Mutating a nanobody against a bacterial nucleotidyl transferase domain protein

The target is a bacterial polymerase nucleotidyl transferase domain-containing protein.

Target sequence: MRKEEVLALLRSRWPELCALGVAELYLFGSLARGEARPRSDVDLLVAFATPPGFEGYWRVKEFLESLLGRPVDLVMKGALKPWAVSEVLGEAVRVA

Starting nanobody, numbered sequentially along the chain: DVQLVESGGGLVQPGGSLRLSCAASGRTFSDYNLGWFRQAPGKEREFIGAILSSGDRTYYAVSEKGRFTISRDNSKNTLYLQMNSLRPEDTAVYYCAAEGGGSDGGVEDFFGYWGQGTLVTVSS

The predicted pose of the binder on its target:
Amino acid sequence: MRKEEVLALLRSRWPELCALGVAELYLFGSLARGEARPRSDVDLLVAFATPPGFEGYWRVKEFLESLLGRPVDLVMKGALKPWAVSEVLGEAVRVA
Amino acid sequence: DVQLVESGGGLVQPGGSLRLSCAASGRTFSDYNLGWFRQAPGKEREFIGAILSSGDRTYYAVSEKGRFTISRDNSKNTLYLQMNSLRPEDTAVYYCAAEGGGSDGGVEDFFGYWGQGTLVTVSS
């Protein structure tokens, strides 16, 4: 799945993601750089409107995996280590 | 706070089954969302699945779907992991955990209370 296709699909379902508590979502990693292989995992960075707990996090992960038909590496924005922040945010493409 | 103790680990042949138990101390067991994790030698800890405090929902990592079943018995303060069709790659230390004290992070960072682990060895 190409970067543009992933972004379009995520944006089309944005109201449902908001209903699950998502405030910000970003595509990063190989797919954001245009370097993804056909079976690459999708790397997504997420921020929630309020702390989600395990269930809130996992429901978004399951929704995204079902939507995209492949594994999602869902990283919380607040969990980025300082040494990774500039690299990840420098390549990230905001979904919404 | 809750204390967790796993039991039921041991040596099992490929294709076999094993049920792990996690005993919790305290009257607060029923308040916790509970999970199972495992860590194979030289690998990062891996999420297996979780069951909500209500018992109404169980969540599984996709790779474990169909072979492992999580259940809880709040009257016995006990969490279970039923493992079927075991394979050598299932060899690991298995941990139970309870949600609490959570922070931002990956799935395991939502779980703040951990048992010591029980070793499962799957070997021909």

All structures here, and all judgments of whether a mutation strengthens, weakens or preserves binding, come from computation and not from measurement.

The first candidate mutates F to W at position 110, in the binder's CDR3 loop, where the phenylalanine nestles among target residues P52, G53, F54, Y57 and M76. The resulting complex is predicted to be looser than with the starting design, which remains the incumbent. Tryptophan touches the same residues, while binder L52 gains contact with target F54 and binder V107 loses target W58. The larger ring probably fits only by disturbing its surroundings.

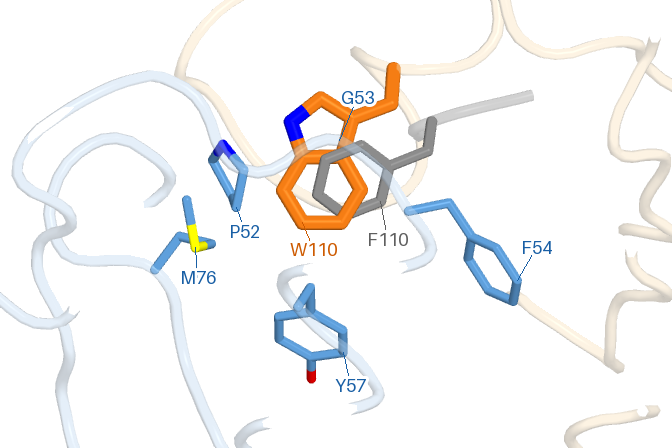
F to W at position 110, with the old side chain gray, the new one orange, and target P52, G53, F54, Y57 and M76 blue. Here and below, any dashes link polar atoms that lie close in one sampled model; the description keeps to bonds found in a majority of the models.

The next mutation is G to N at position 106, a CDR3 glycine with no lasting contact with the target. The computed verdict on binding is favorable, and this candidate becomes the incumbent. The asparagine only grazes target A79, but main-chain hydrogen bonds appear from binder S103 to target P52 and from binder D104 to target G78. Packing is lost between binder E99 and target F54, and between binder V107 and target W58. The benefit seems indirect: replacing a flexible glycine may settle the loop into a shape that pairs with the target's backbone.

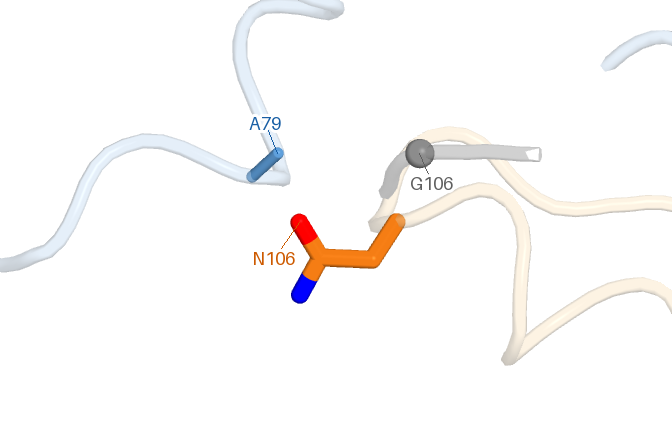
G to N at position 106, beside target A79.

One residue earlier, G to K at position 105 replaces a glycine that brushes target M76, G78 and A79. This variant shows poorer predicted binding than the incumbent. The lysine rests against target G78 and forms a backbone hydrogen bond with target A79, but the bond between binder S103 and target P52 disappears. Making room for a side chain here may pull the loop out of register.

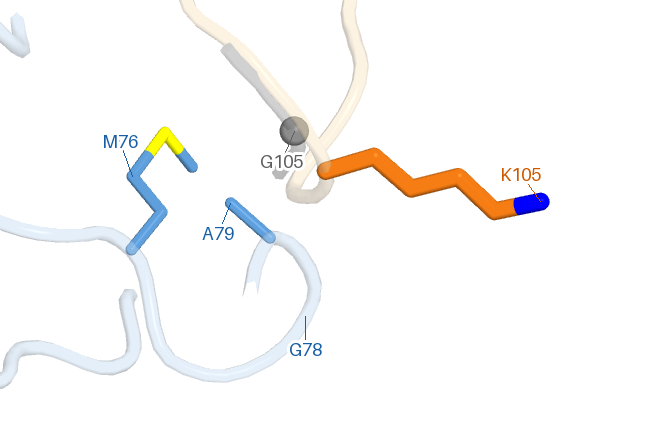
G to K at position 105, with target M76, G78 and A79.

Also in CDR3, G to P at position 102 replaces a glycine in faint contact with target P51, P52 and G53. The change is predicted to help, and it joins N106 in the new incumbent. The proline ring lies against target P51. Because proline restricts its own backbone, it plausibly holds the loop near its bound shape while adding a small nonpolar contact.

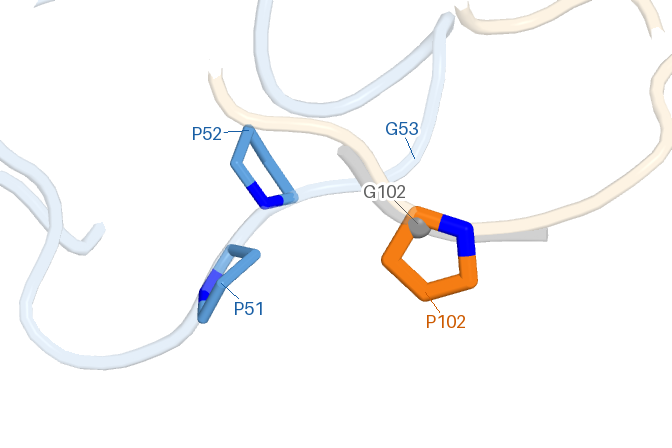
G to P at position 102, with target P51, P52 and G53.

E to A at position 108 removes a CDR3 charge that has no persistent partner on the target. Modelled binding is essentially unchanged, and the incumbent stays. Alanine finds no partner either, suggesting that this side chain contributes little to recognition.

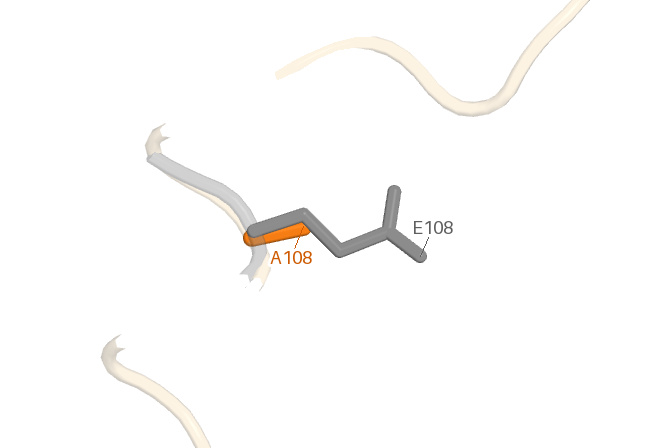
E to A at position 108, with no target residue near enough to draw.

F to M at position 110 puts a flexible chain in place of the ring that meets target P52, G53, F54, Y57 and M76. The complex is expected to be looser than with the incumbent. Methionine keeps those neighbors, and binder D104 gains contact with target P51, so the contacts alone do not explain the loss. Taken with the tryptophan result, it suggests a site suited to the size and flat shape of phenylalanine.

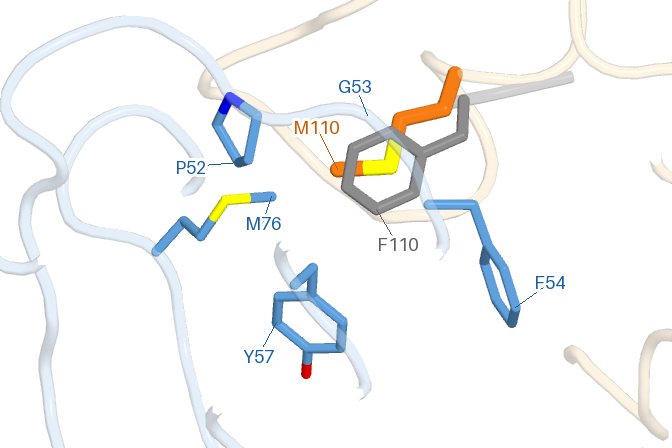
F to M at position 110, among target P52, G53, F54, Y57 and M76.

G to D at position 112 adds a charge late in CDR3, where the glycine does not steadily engage the target. The predicted verdict is neutral, and the mutation is not carried forward. The aspartate also stays clear of the target. A hydrogen bond appears between binder Y59 and target E55, with no evident benefit.

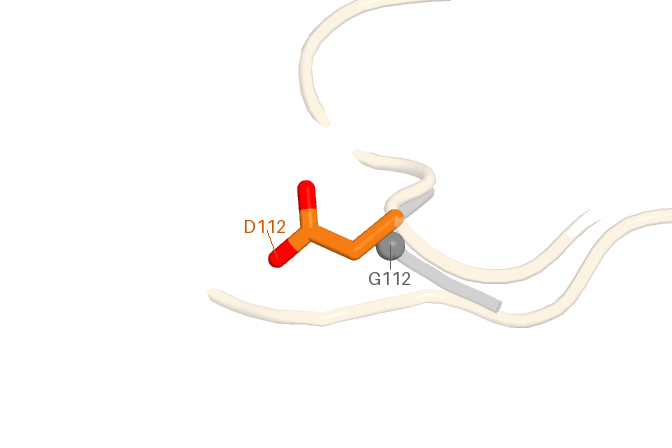
G to D at position 112, with no target residue close enough to show.

F to M at position 111 exchanges a CDR3 ring that leans on target F54. The variant shows about the same computed binding, so the incumbent keeps its phenylalanine. Methionine reaches target F54 too. Unlike position 110, this position seems content with either nonpolar side chain.

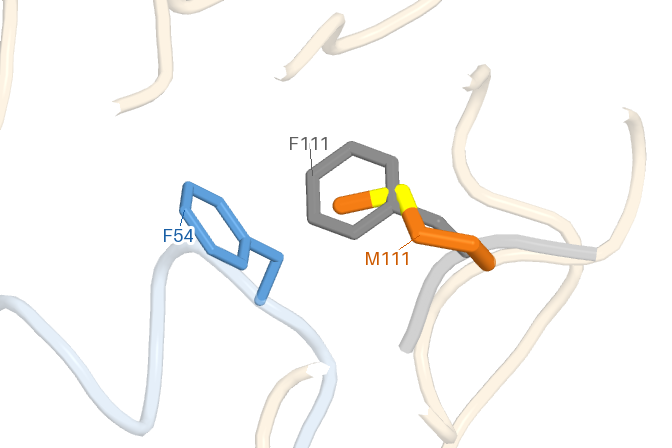
F to M at position 111, next to target F54.

D to S at position 104 alters the CDR3 residue whose backbone, in the incumbent, hydrogen-bonds to those of target G78 and A79. The change is predicted to hurt. Serine retains the bond to target G78 but loses the one to A79. Although these bonds belong to the main chain, the aspartate side chain may support the loop geometry that allows both.

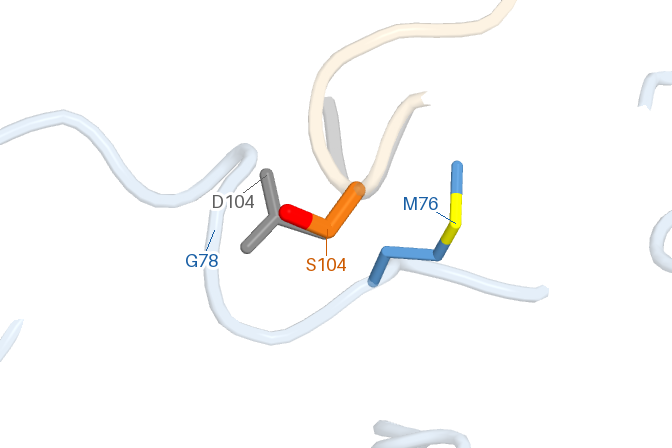
D to S at position 104, with target M76 and G78.

D to F at position 104 places an aromatic ring on that same link to target G78 and A79. This candidate shows greatly reduced binding in the prediction. Both backbone bonds vanish, and the phenylalanine lies against target F48, T50 and P51 instead. The ring appears to draw the residue toward another patch, where packing does not repay the lost bonds.

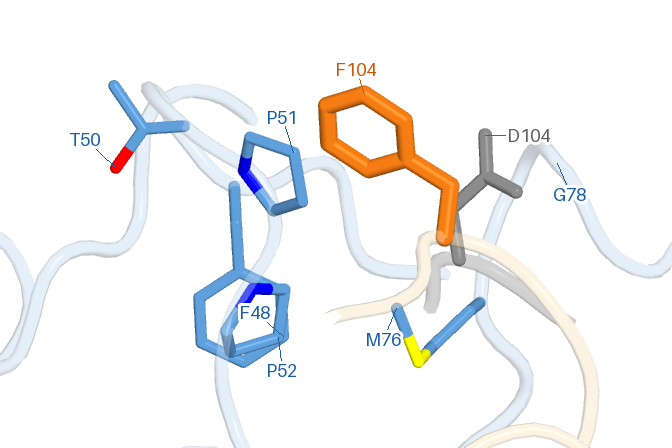
D to F at position 104, with target F48, T50, P51, P52, M76 and G78.

D to I at position 104 substitutes a branched, nonpolar residue for the aspartate paired with target G78 and A79. The modelled complex is far looser than with the incumbent. Isoleucine touches target A79 but makes neither backbone bond, binder P102 parts from target P51, and binder S103 loses its bond to target P52. In CDR2, binder Y59 trades contact with target E62 for hydrogen bonds to target E55 and R59. A poor fit at one loop position apparently spreads across the interface.

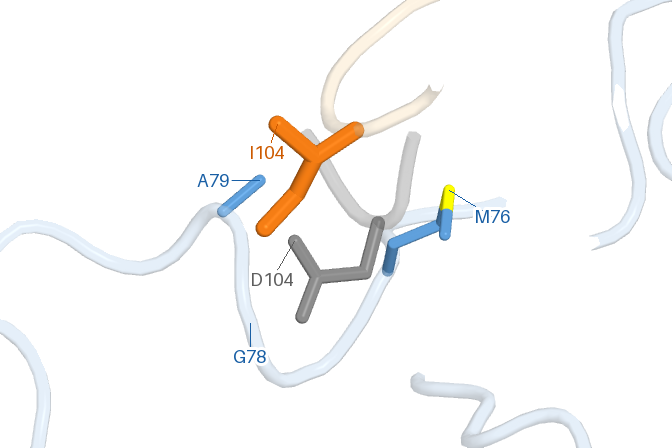
D to I at position 104, with target M76, G78 and A79.

P to V at position 102 replaces the ring that sits against target P51. The computed verdict is unfavorable. Valine contacts both target P51 and P52, yet lacks proline's backbone constraint, which may matter more than the added contact.

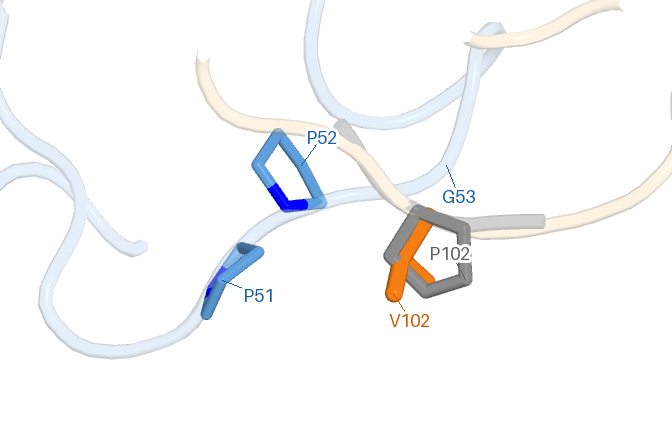
P to V at position 102, with target P51, P52 and G53.

P to M at position 102 offers a long, unbranched chain where proline meets target P51. The variant shows much poorer predicted binding. Methionine keeps that contact, but the backbone bonds from binder S103 to target P52 and from binder D104 to target G78 break, and binder F110 loses target M76. New contacts of binder Y59 with target E55 and binder V107 with target W58 do not compensate. Without proline, the loop probably slips.

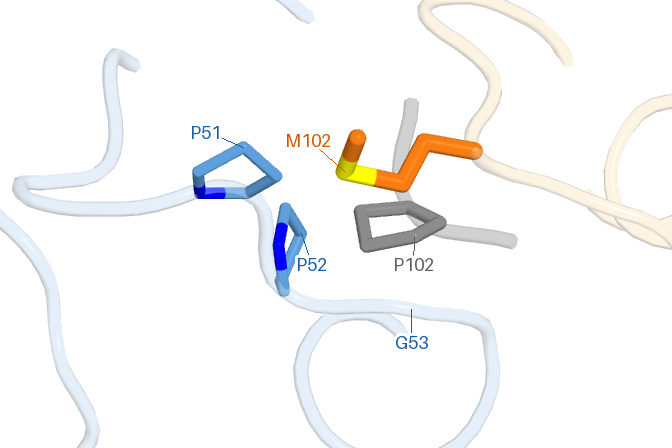
P to M at position 102, near target P51, P52 and G53.

P to E at position 102 swaps the proline beside target P51 for an acidic residue. The change is expected to hurt. Glutamate touches target P51 and P52, as valine does. That such different side chains fare alike points again to the missing ring.

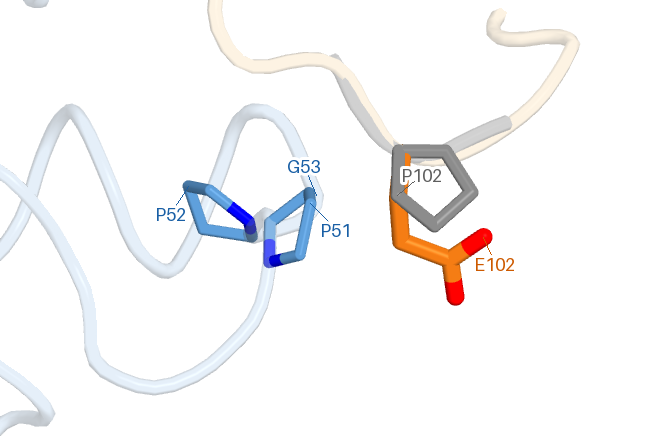
P to E at position 102, alongside target P51, P52 and G53.

G to Y at position 105 introduces a large ring where glycine skims target M76, G78 and A79. This candidate shows reduced binding in the model. Of those neighbors, tyrosine keeps only target G78. As with lysine, bulk seems unwelcome where the loop passes close to the target, or the turn may need glycine's backbone freedom.

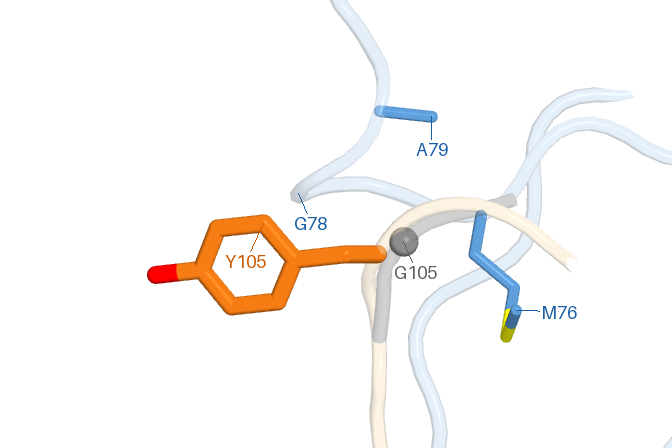
G to Y at position 105, with target M76, G78 and A79.

P to L at position 102 sets a bulkier aliphatic residue where proline contacts target P51. The complex is predicted to be far looser than with the incumbent. Leucine reaches target P51 and P52, but distant contacts rearrange: binder F47 loses target W58, binder L52 moves from target E55 to F54, and binder Y59 moves from target F54 to K61. Losing the ring while adding bulk may shift how the whole nanobody sits.

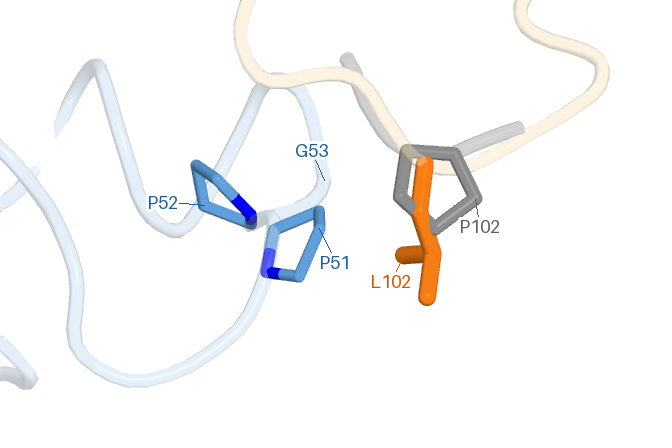
P to L at position 102, with target P51, P52 and G53.

The best design overall carries G to N at position 106 and G to P at position 102. It is predicted to bind far better than the starting nanobody, and its interface is modelled with confidence.

Final sequence: DVQLVESGGGLVQPGGSLRLSCAASGRTFSDYNLGWFRQAPGKEREFIGAILSSGDRTYYAVSEKGRFTISRDNSKNTLYLQMNSLRPEDTAVYYCAAEGGPSDGNVEDFFGYWGQGTLVTVSS

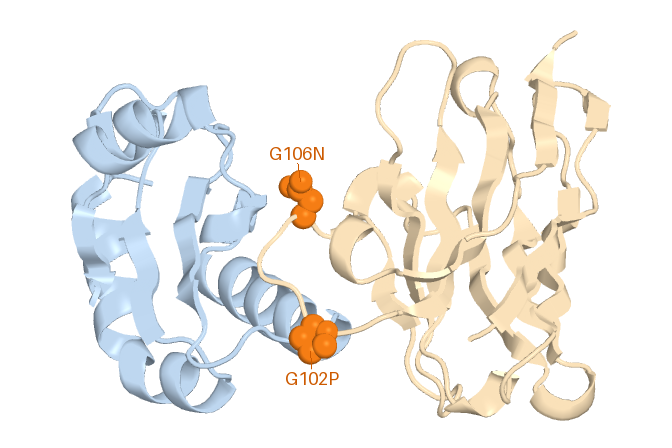
The whole final complex, with the target pale blue, the binder pale orange and the mutated side chains P102 and N106 as orange spheres.

The predictions favor a binder that surrounds F54, on a helix of the target, with nonpolar and aromatic side chains. On the binder, framework F47, CDR2 residues A50 and Y59, and CDR3 residues V107, F110 and F111 all meet it, while E99 hydrogen-bonds to its backbone. Binder F47 and Y59 also cover target W58, and binder L52 meets target E55. Of these binder positions, only 110 and 111 are tested here: position 110 prefers phenylalanine to tryptophan or methionine, whereas 111 tolerates methionine.

They also favor a CDR3 shaped to pair its backbone with the target's loops, binder S103 with target P52 and binder D104 with target G78 and A79. Among the residues tried, that means rigid proline at 102, aspartate at 104, glycine at 105 and asparagine at 106. The mutations at 108 and 112, which lack steady contacts, make little predicted difference. The choices to avoid are bulk at 105 and, above all, large nonpolar side chains at 102 or 104, where new contacts come with much weaker predicted binding.